# Nanobody changes at the helical face of a ribbon-helix-helix protein

A cysteine, set in a helix among leucines and charged side chains, marked the site on the target, a ribbon-helix-helix domain-containing protein from Hyphomicrobiales. The binder was a 116-residue nanobody.

Target sequence: MTIRKRSVSIAGHRTSFSLEDPFLEELKNLADRRGVSFAALVRTIDAKRPPDTNLSSALRLTVLDDLKARCNAATENATSVPGDAPSQPSGSRSGTSPSS

Starting nanobody: QVQLQESGGGLVQAGGSLRLSCVASGRTISDDAMVWFRQAPGKERKFVAAILLEYAELAESVKGRFTISRDNAKNTVHLQMNSLKPEDTAVYYCHSLETGGGGHYWGKGTQVTVSS

Structure prediction before any mutation:
Amino acid sequence: MTIRKRSVSIAGHRTSFSLEDPFLEELKNLADRRGVSFAALVRTIDAKRPPDTNLSSALRLTVLDDLKARCNAATENATSVPGDAPSQPSGSRSGTSPSS
Amino acid sequence: QVQLQESGGGLVQAGGSLRLSCVASGRTISDDAMVWFRQAPGKERKFVAAILLEYAELAESVKGRFTISRDNAKNTVHLQMNSLKPEDTAVYYCHSLETGGGGHYWGKGTQVTVSS
């Protein structure tokens, strides 16, 4: 798995951490949803983390907590299964699909 | 074309163990967030556990009893359920989220029944 070193500016100093790409992408999406910059989100998480938890670990936990929240919100909608979608190119005009 | 198939459910006595598996086809799930949900009859679907890469989170009601893991060589996620209680009786569903805002996929579910 690819781990990428990143740096952000916190209180005028550059802070480095390493995250796997799937976690980094989810953390960026979280920043967007909260309406804050990526650096601001990292600063907030860094400031609140326990002293014995390194920053990368705190960032991962934040992503997992967000996942739990998002998955609960997403359970309302139908399962996406490619190939279950009706495909009727023969000009049926009933306005319904043969699938449920 | 992406399908998730759960297996390993069944009938077990309280205090027993089961191991659920969710096998994916149509895409590699190694970078997906993989989640187990459960739904008891007449109740809403509830979060059980999630894993992204090797990092996991569990619902408080199952911590210490359940473990989630993945086997990327087999494109599979597992839920090890120990010290089962009648309250764990439910249909268990596997759910996949592509990271970065991609698709969501659900399995058909596997029944777990815990008798007292």

All structures and outcomes were computed, with predicted interface quality standing in for measured binding. Numbering runs sequentially along each chain and follows no antibody convention. Each round changed the incumbent, the best design so far.

Initially, the binder's CDR2 loop lay against target Glu20, Pro22, Phe23 and Leu64, while CDR3 reached target Pro22 and Glu26. Framework phenylalanines rested on target Lys68, Cys71 and Thr75.

## CDR2 and CDR3 across the helical face

Round 1 combined G100L and Y105R in CDR3, for a predicted loss. Binder Gly100 had made a backbone hydrogen bond to target Glu26, whereas Tyr105 had no lasting contact. The variant could not be placed reliably. Leucine may have restricted a loop that needed glycine's flexibility, but the changes were not separated.

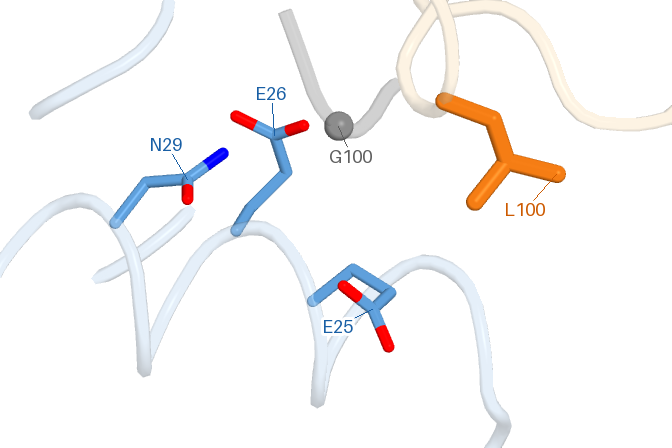
G100L near target Glu25, Glu26 and Asn29, with the old side chain in gray, the new one in orange and target residues in blue. These views use one predicted model apiece and draw its polar contacts as dashes; some don't hold up in repeat predictions, and the text doesn't count them.

In round 2, L52V in CDR2 and T99N in CDR3 brought a large predicted loss. Binder Leu52 had lain against target Pro22 and Phe23, and Thr99 against Pro22 and Glu26. No trustworthy complex emerged. Valine is shorter than leucine and asparagine more polar than threonine, so either could have weakened the nonpolar contact around the proline.

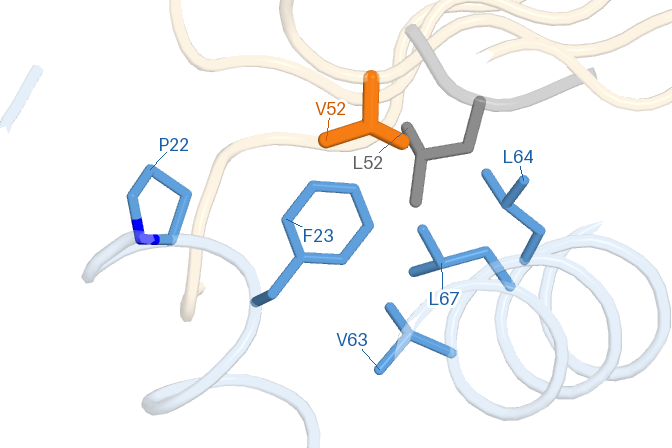
L52V among target Pro22, Phe23, Val63, Leu64 and Leu67.

The CDR3 change H95W, in round 3, was predicted to be neutral. Binder His95 had no consistent partner, while the larger tryptophan reached target Cys71 as the binder shifted. The added contact brought no net benefit, and the starting design remained the incumbent.

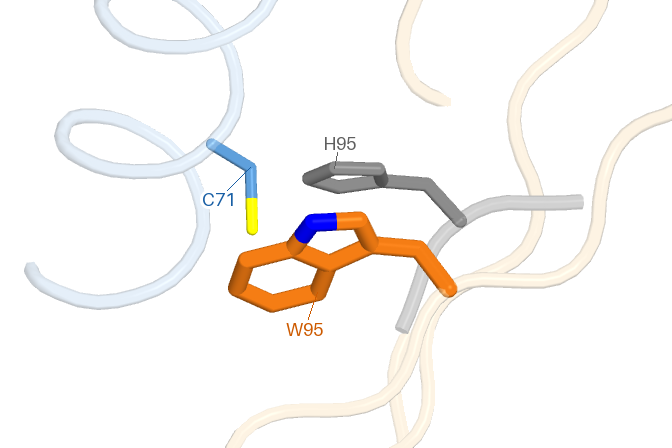
H95W beside target Cys71.

Round 4 paired Y55R in CDR2 with T99N and was predicted to bind far more weakly. Binder Tyr55 had hydrogen-bonded to target Glu20 and leaned on Phe23 and Arg60. The variant's position was uncertain. Arginine removed an aromatic ring and may have been repelled by target Arg60, although T99N, shared with round 2, could also have been responsible.

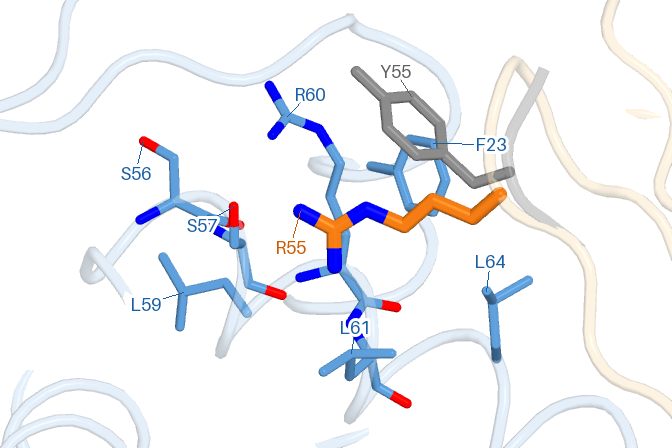
Y55R overlaid on the incumbent's pose, near target Phe23, Arg60, Leu61 and Leu64.

Round 5 introduced E57L in CDR2 and G103R in CDR3, for a predicted gain. Binder Glu57 had touched target Leu64 and Lys68 while sitting close to the like charge of Asp65. Leucine kept the packing without that repulsion, a plausible source of the gain, though it was not tested alone. Position 103 had no stable contact before or after. The binder moved, bringing its Phe37 to target Asn72 and its His95 to Cys71. Both changes were carried forward.

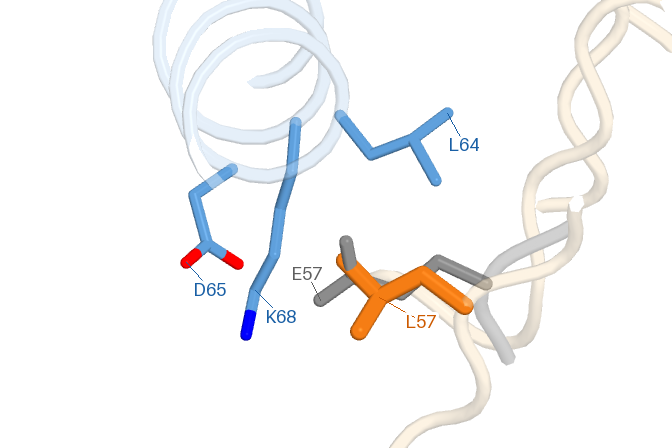
E57L beside target Leu64, Asp65 and Lys68.

## The acidic rim and the CDR3 loop

Y55W and T99Y, in round 6, were together predicted to be neutral. Binder Trp55 lay against target Glu20, Phe23 and Arg60 but lacked tyrosine's hydrogen bond. Tyr99 kept target Pro22 and exchanged Glu26 for Asp21 and Glu25. The shifted binder lost its Gly100 hydrogen bond and the Phe37 and His95 contacts gained in round 5. New packing may have offset these losses, and neither change was kept.

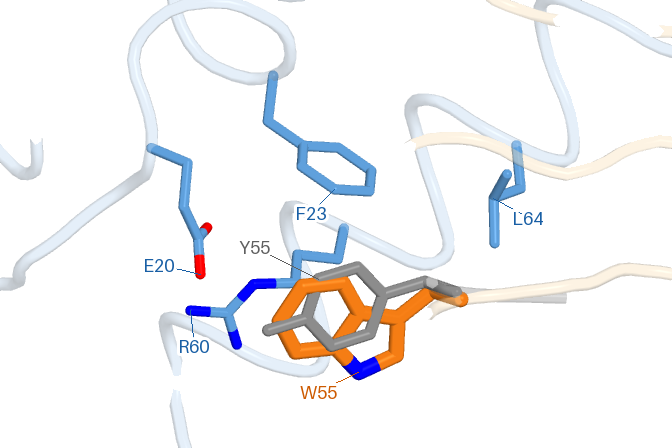
Y55W among target Glu20, Phe23, Arg60 and Leu64.

Round 7 tested R103I, with no predicted change in binding. The pose shifted, but neither side chain held a target contact. The positive charge at binder position 103 therefore seemed dispensable, and the incumbent stood.

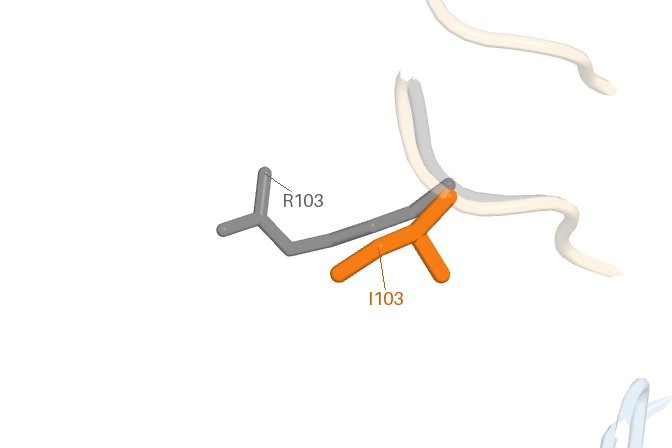
R103I, with no target residue close enough to be drawn.

Round 8 combined L53F in CDR2 with Y105F and produced a large predicted loss. Binder Phe53 touched target Met1, Glu20, Pro22 and Phe23, just as leucine had, and position 105 stayed unengaged. Elsewhere, binder Phe37 lost target Asn72 and Thr75, and Leu52 lost Pro22. The bulkier ring may have levered the binder out of place, though Y105F could have contributed.

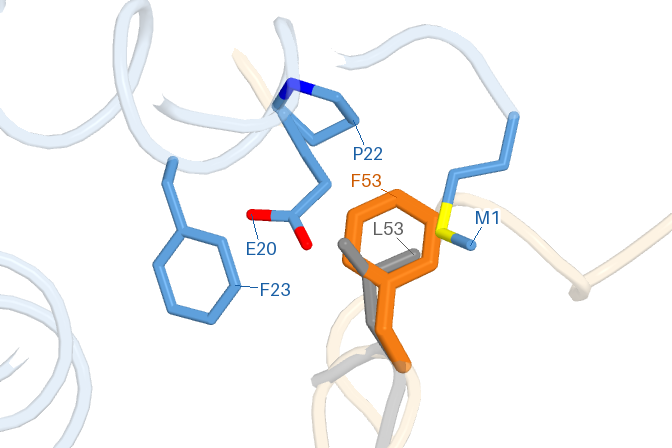
L53F against target Met1, Glu20, Pro22 and Phe23.

In round 9, G101E in CDR3 was predicted to be beneficial. Binder Gly101 had only grazed target Glu26 and Asn29, and glutamate found no regular partner. In the adjusted pose, binder Tyr55 gained packing on target Glu20, while Leu53 left Met1 and Thr99 left Pro22. These contacts did not clearly explain the gain. The variant became the incumbent.

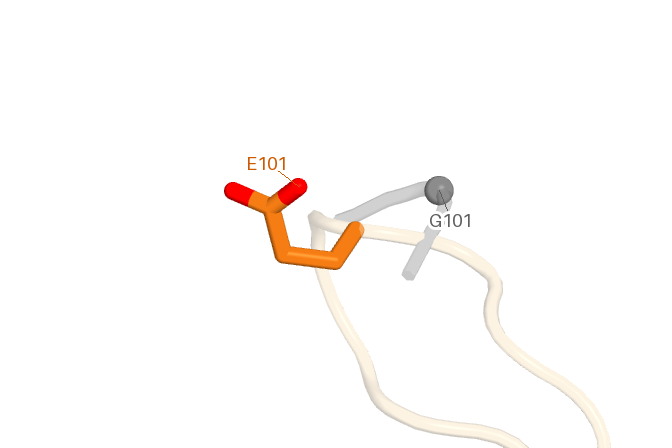
G101E, with no target residue within drawing range.

## The surfaces around target Pro22 and Cys71

The round 10 variant, with L52S and the CDR3 change H104P, was predicted to bind far more weakly. Binder Leu52 had covered target Pro22 and Phe23, and His104 had met Cys71 and Ala74. No dependable pose was found. Serine offers little to a hydrophobic patch, and proline constrains the backbone, so either could have done the damage.

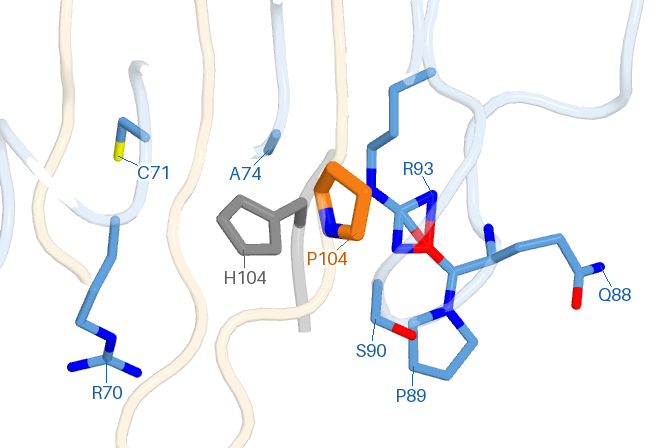
H104P overlaid on the incumbent's pose, near target Arg70, Cys71 and Ala74.

Round 11 made the CDR1 change D31G, for a predicted loss. Binder Asp31 had rested on target Pro22. Glycine, lacking a side chain, gave up that contact and the binder shifted, suggesting that the contact was useful in this setting.

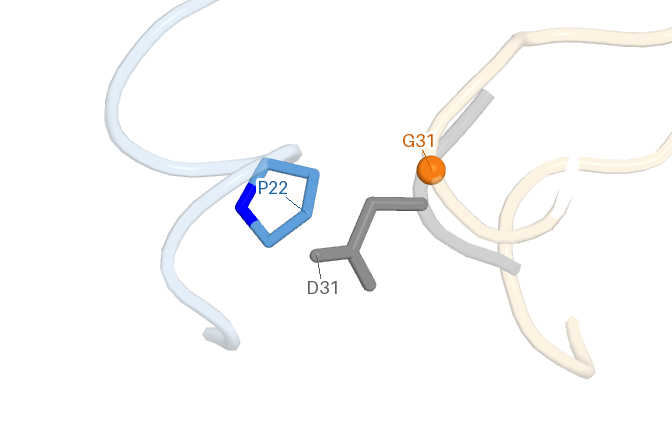
D31G beside target Pro22.

G100H, in round 12, was predicted to be deleterious. The backbone hydrogen bond from binder Gly100 to target Glu26 gave way to a hydrogen bond and packing between histidine and target Glu25. Binder Arg45 also lost target Thr75. Together with round 1, this suggested that the loop accommodated glycine better than a bulky residue.

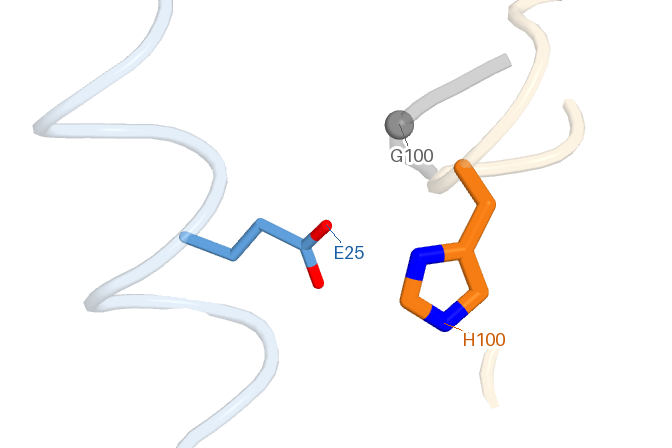
G100H next to target Glu25.

A predicted loss followed H95L in round 13. Leucine still touched target Cys71, but the pose changed: binder Phe37 left target Asn72, while Leu53 regained Met1. Since tryptophan had been tolerated in an earlier background, a flat ring may have suited this position better than a branched aliphatic chain.

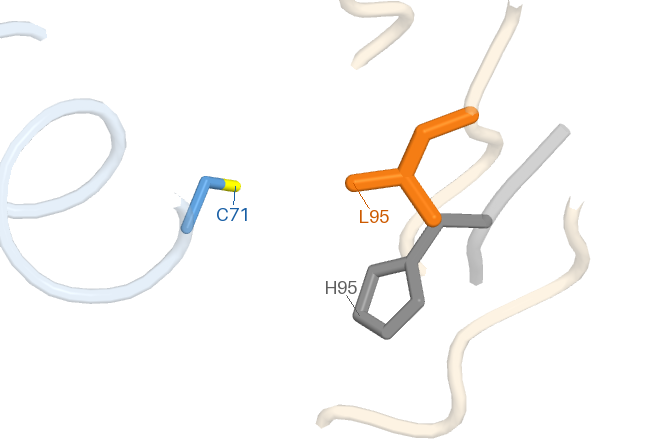
H95L against target Cys71.

Round 14 placed L52W and A56R in CDR2, with a large predicted loss. Binder Leu52 had sat on target Pro22 and Phe23, while Ala56 only brushed Leu64. The complex could not be modelled with confidence. Tryptophan may have been too large, or arginine poorly suited to a spot beside a leucine.

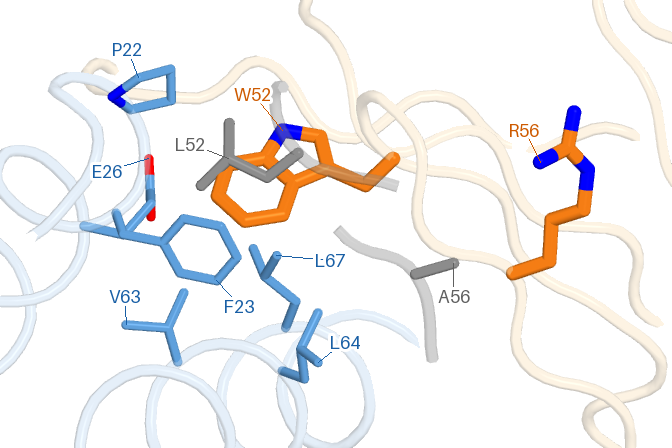
L52W and A56R near target Pro22, Phe23, Glu26, Val63, Leu64 and Leu67.

With D31G and L52F, the round 15 variant was predicted to bind more tightly. Binder Gly31 again lost target Pro22, but Phe52 retained Pro22 and Phe23 and extended to Glu26, Val63 and Leu67. As the binder resettled, its Val35 met target Cys71, its Leu97 met Arg70, and its Tyr55 hydrogen-bonded to Arg60, while the Gly100 hydrogen bond disappeared.

D31G alone had given a predicted loss on the same incumbent, so the credit pointed to L52F, whose ring apparently filled the hydrophobic patch between the target's helices more fully. Both changes were carried forward.

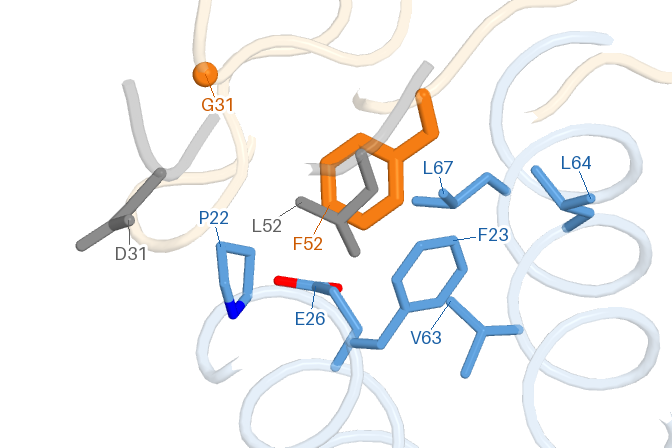
L52F and D31G near target Pro22, Phe23, Glu26, Val63, Leu64 and Leu67.

## The helix from target Arg60 to Cys71 and the flanking binder loops

In round 16, V35I in CDR1 and L97W in CDR3 were predicted to be strongly deleterious. Binder Val35 and Leu97 had both touched target Cys71, with Leu97 also against Arg70. The variant had no reliable placement. Enlarging both residues may have overcrowded the cysteine, though their separate effects remained unknown.

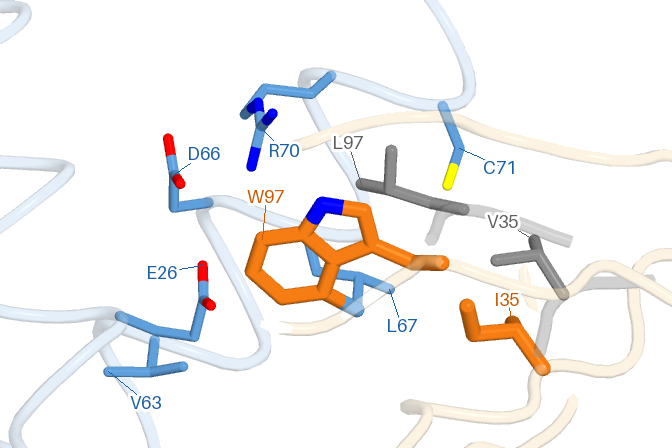
L97W and V35I near target Asp66, Leu67, Arg70 and Cys71.

Round 17 combined L57V and R103S, for a large predicted loss. The shorter valine kept target Leu64 but no longer reached Lys68, and binder position 103 remained without a partner. The Gly100 hydrogen bond to target Glu26 returned in the shifted pose without rescuing the design. Lost reach at position 57 was the likelier cause, although serine could have altered CDR3.

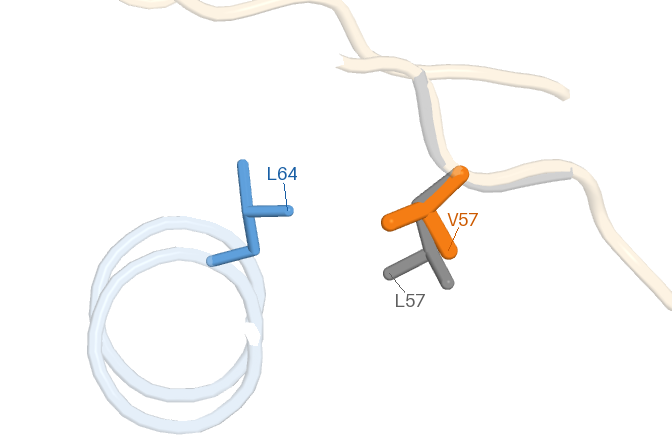
L57V beside target Leu64.

The Y55L variant of round 18 was predicted to bind more weakly. Leucine kept target Phe23 and Arg60 and added Leu61 and Leu64, but it left Glu20 and could not reproduce tyrosine's hydrogen bonds to Glu20 and Arg60. Extra hydrophobic contact apparently did not replace an aromatic ring with a polar tip.

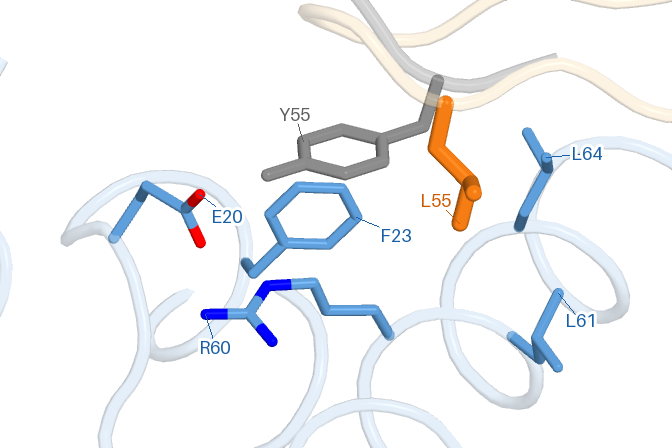
Y55L among target Glu20, Phe23, Arg60, Leu61 and Leu64.

Round 19 made the CDR1 change I29V, which was predicted to be neutral. The pose moved, but neither residue engaged the target consistently, so trimming the side chain cost no contact. The incumbent was retained.

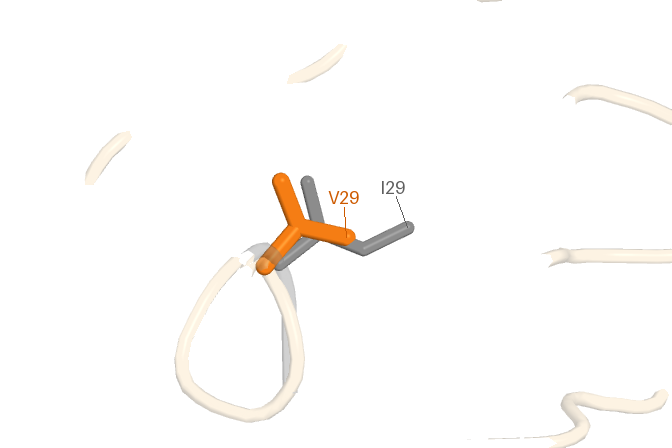
I29V, with no target residue near enough to be shown.

## The whole complex

The best design came from round 15 and carried D31G, L52F, E57L, G101E and G103R. Its interface was modelled with confidence, and it was predicted to bind far more tightly than the starting nanobody.

Final nanobody: QVQLQESGGGLVQAGGSLRLSCVASGRTISGDAMVWFRQAPGKERKFVAAIFLEYALLAESVKGRFTISRDNAKNTVHLQMNSLKPEDTAVYYCHSLETGEGRHYWGKGTQVTVSS

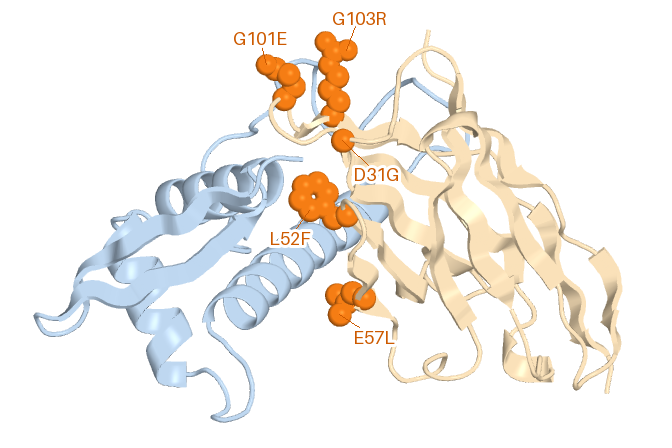
The final complex, with the target in pale blue, the binder in pale orange and side chains that differ from the start as orange spheres.

## What the target wants from a binder

The predictions favored a closely fitted, mostly hydrophobic CDR2. Phenylalanine at binder position 52 spanned target Pro22, Phe23, Val63 and Leu67, with Leu53 beside it. Tyrosine at 55 supplied both a ring for target Phe23 and hydrogen bonds to Glu20 and Arg60. At 57, the preferred designs had an uncharged side chain long enough to reach target Leu64 and Lys68, avoiding an acid near Asp65.

Around target Cys71, the favored arrangement comprised binder Val35, Phe37, His95 and Leu97, with framework Phe47 and Trp106 supporting it along the same helix. In CDR3, glycine was preferred at 100 and, for unclear reasons, glutamate at 101. Binder positions 29 and 103 each tolerated a substitution, and glycine at 31 showed no benefit of its own.

The predictions argued against leucine at binder position 55 or 95 and bulky residues at 100. They also disfavored designs with valine, serine or tryptophan at 52, phenylalanine at 53, arginine at 55, valine at 57, asparagine at 99, or added bulk at both 35 and 97, although those warnings rested on paired changes.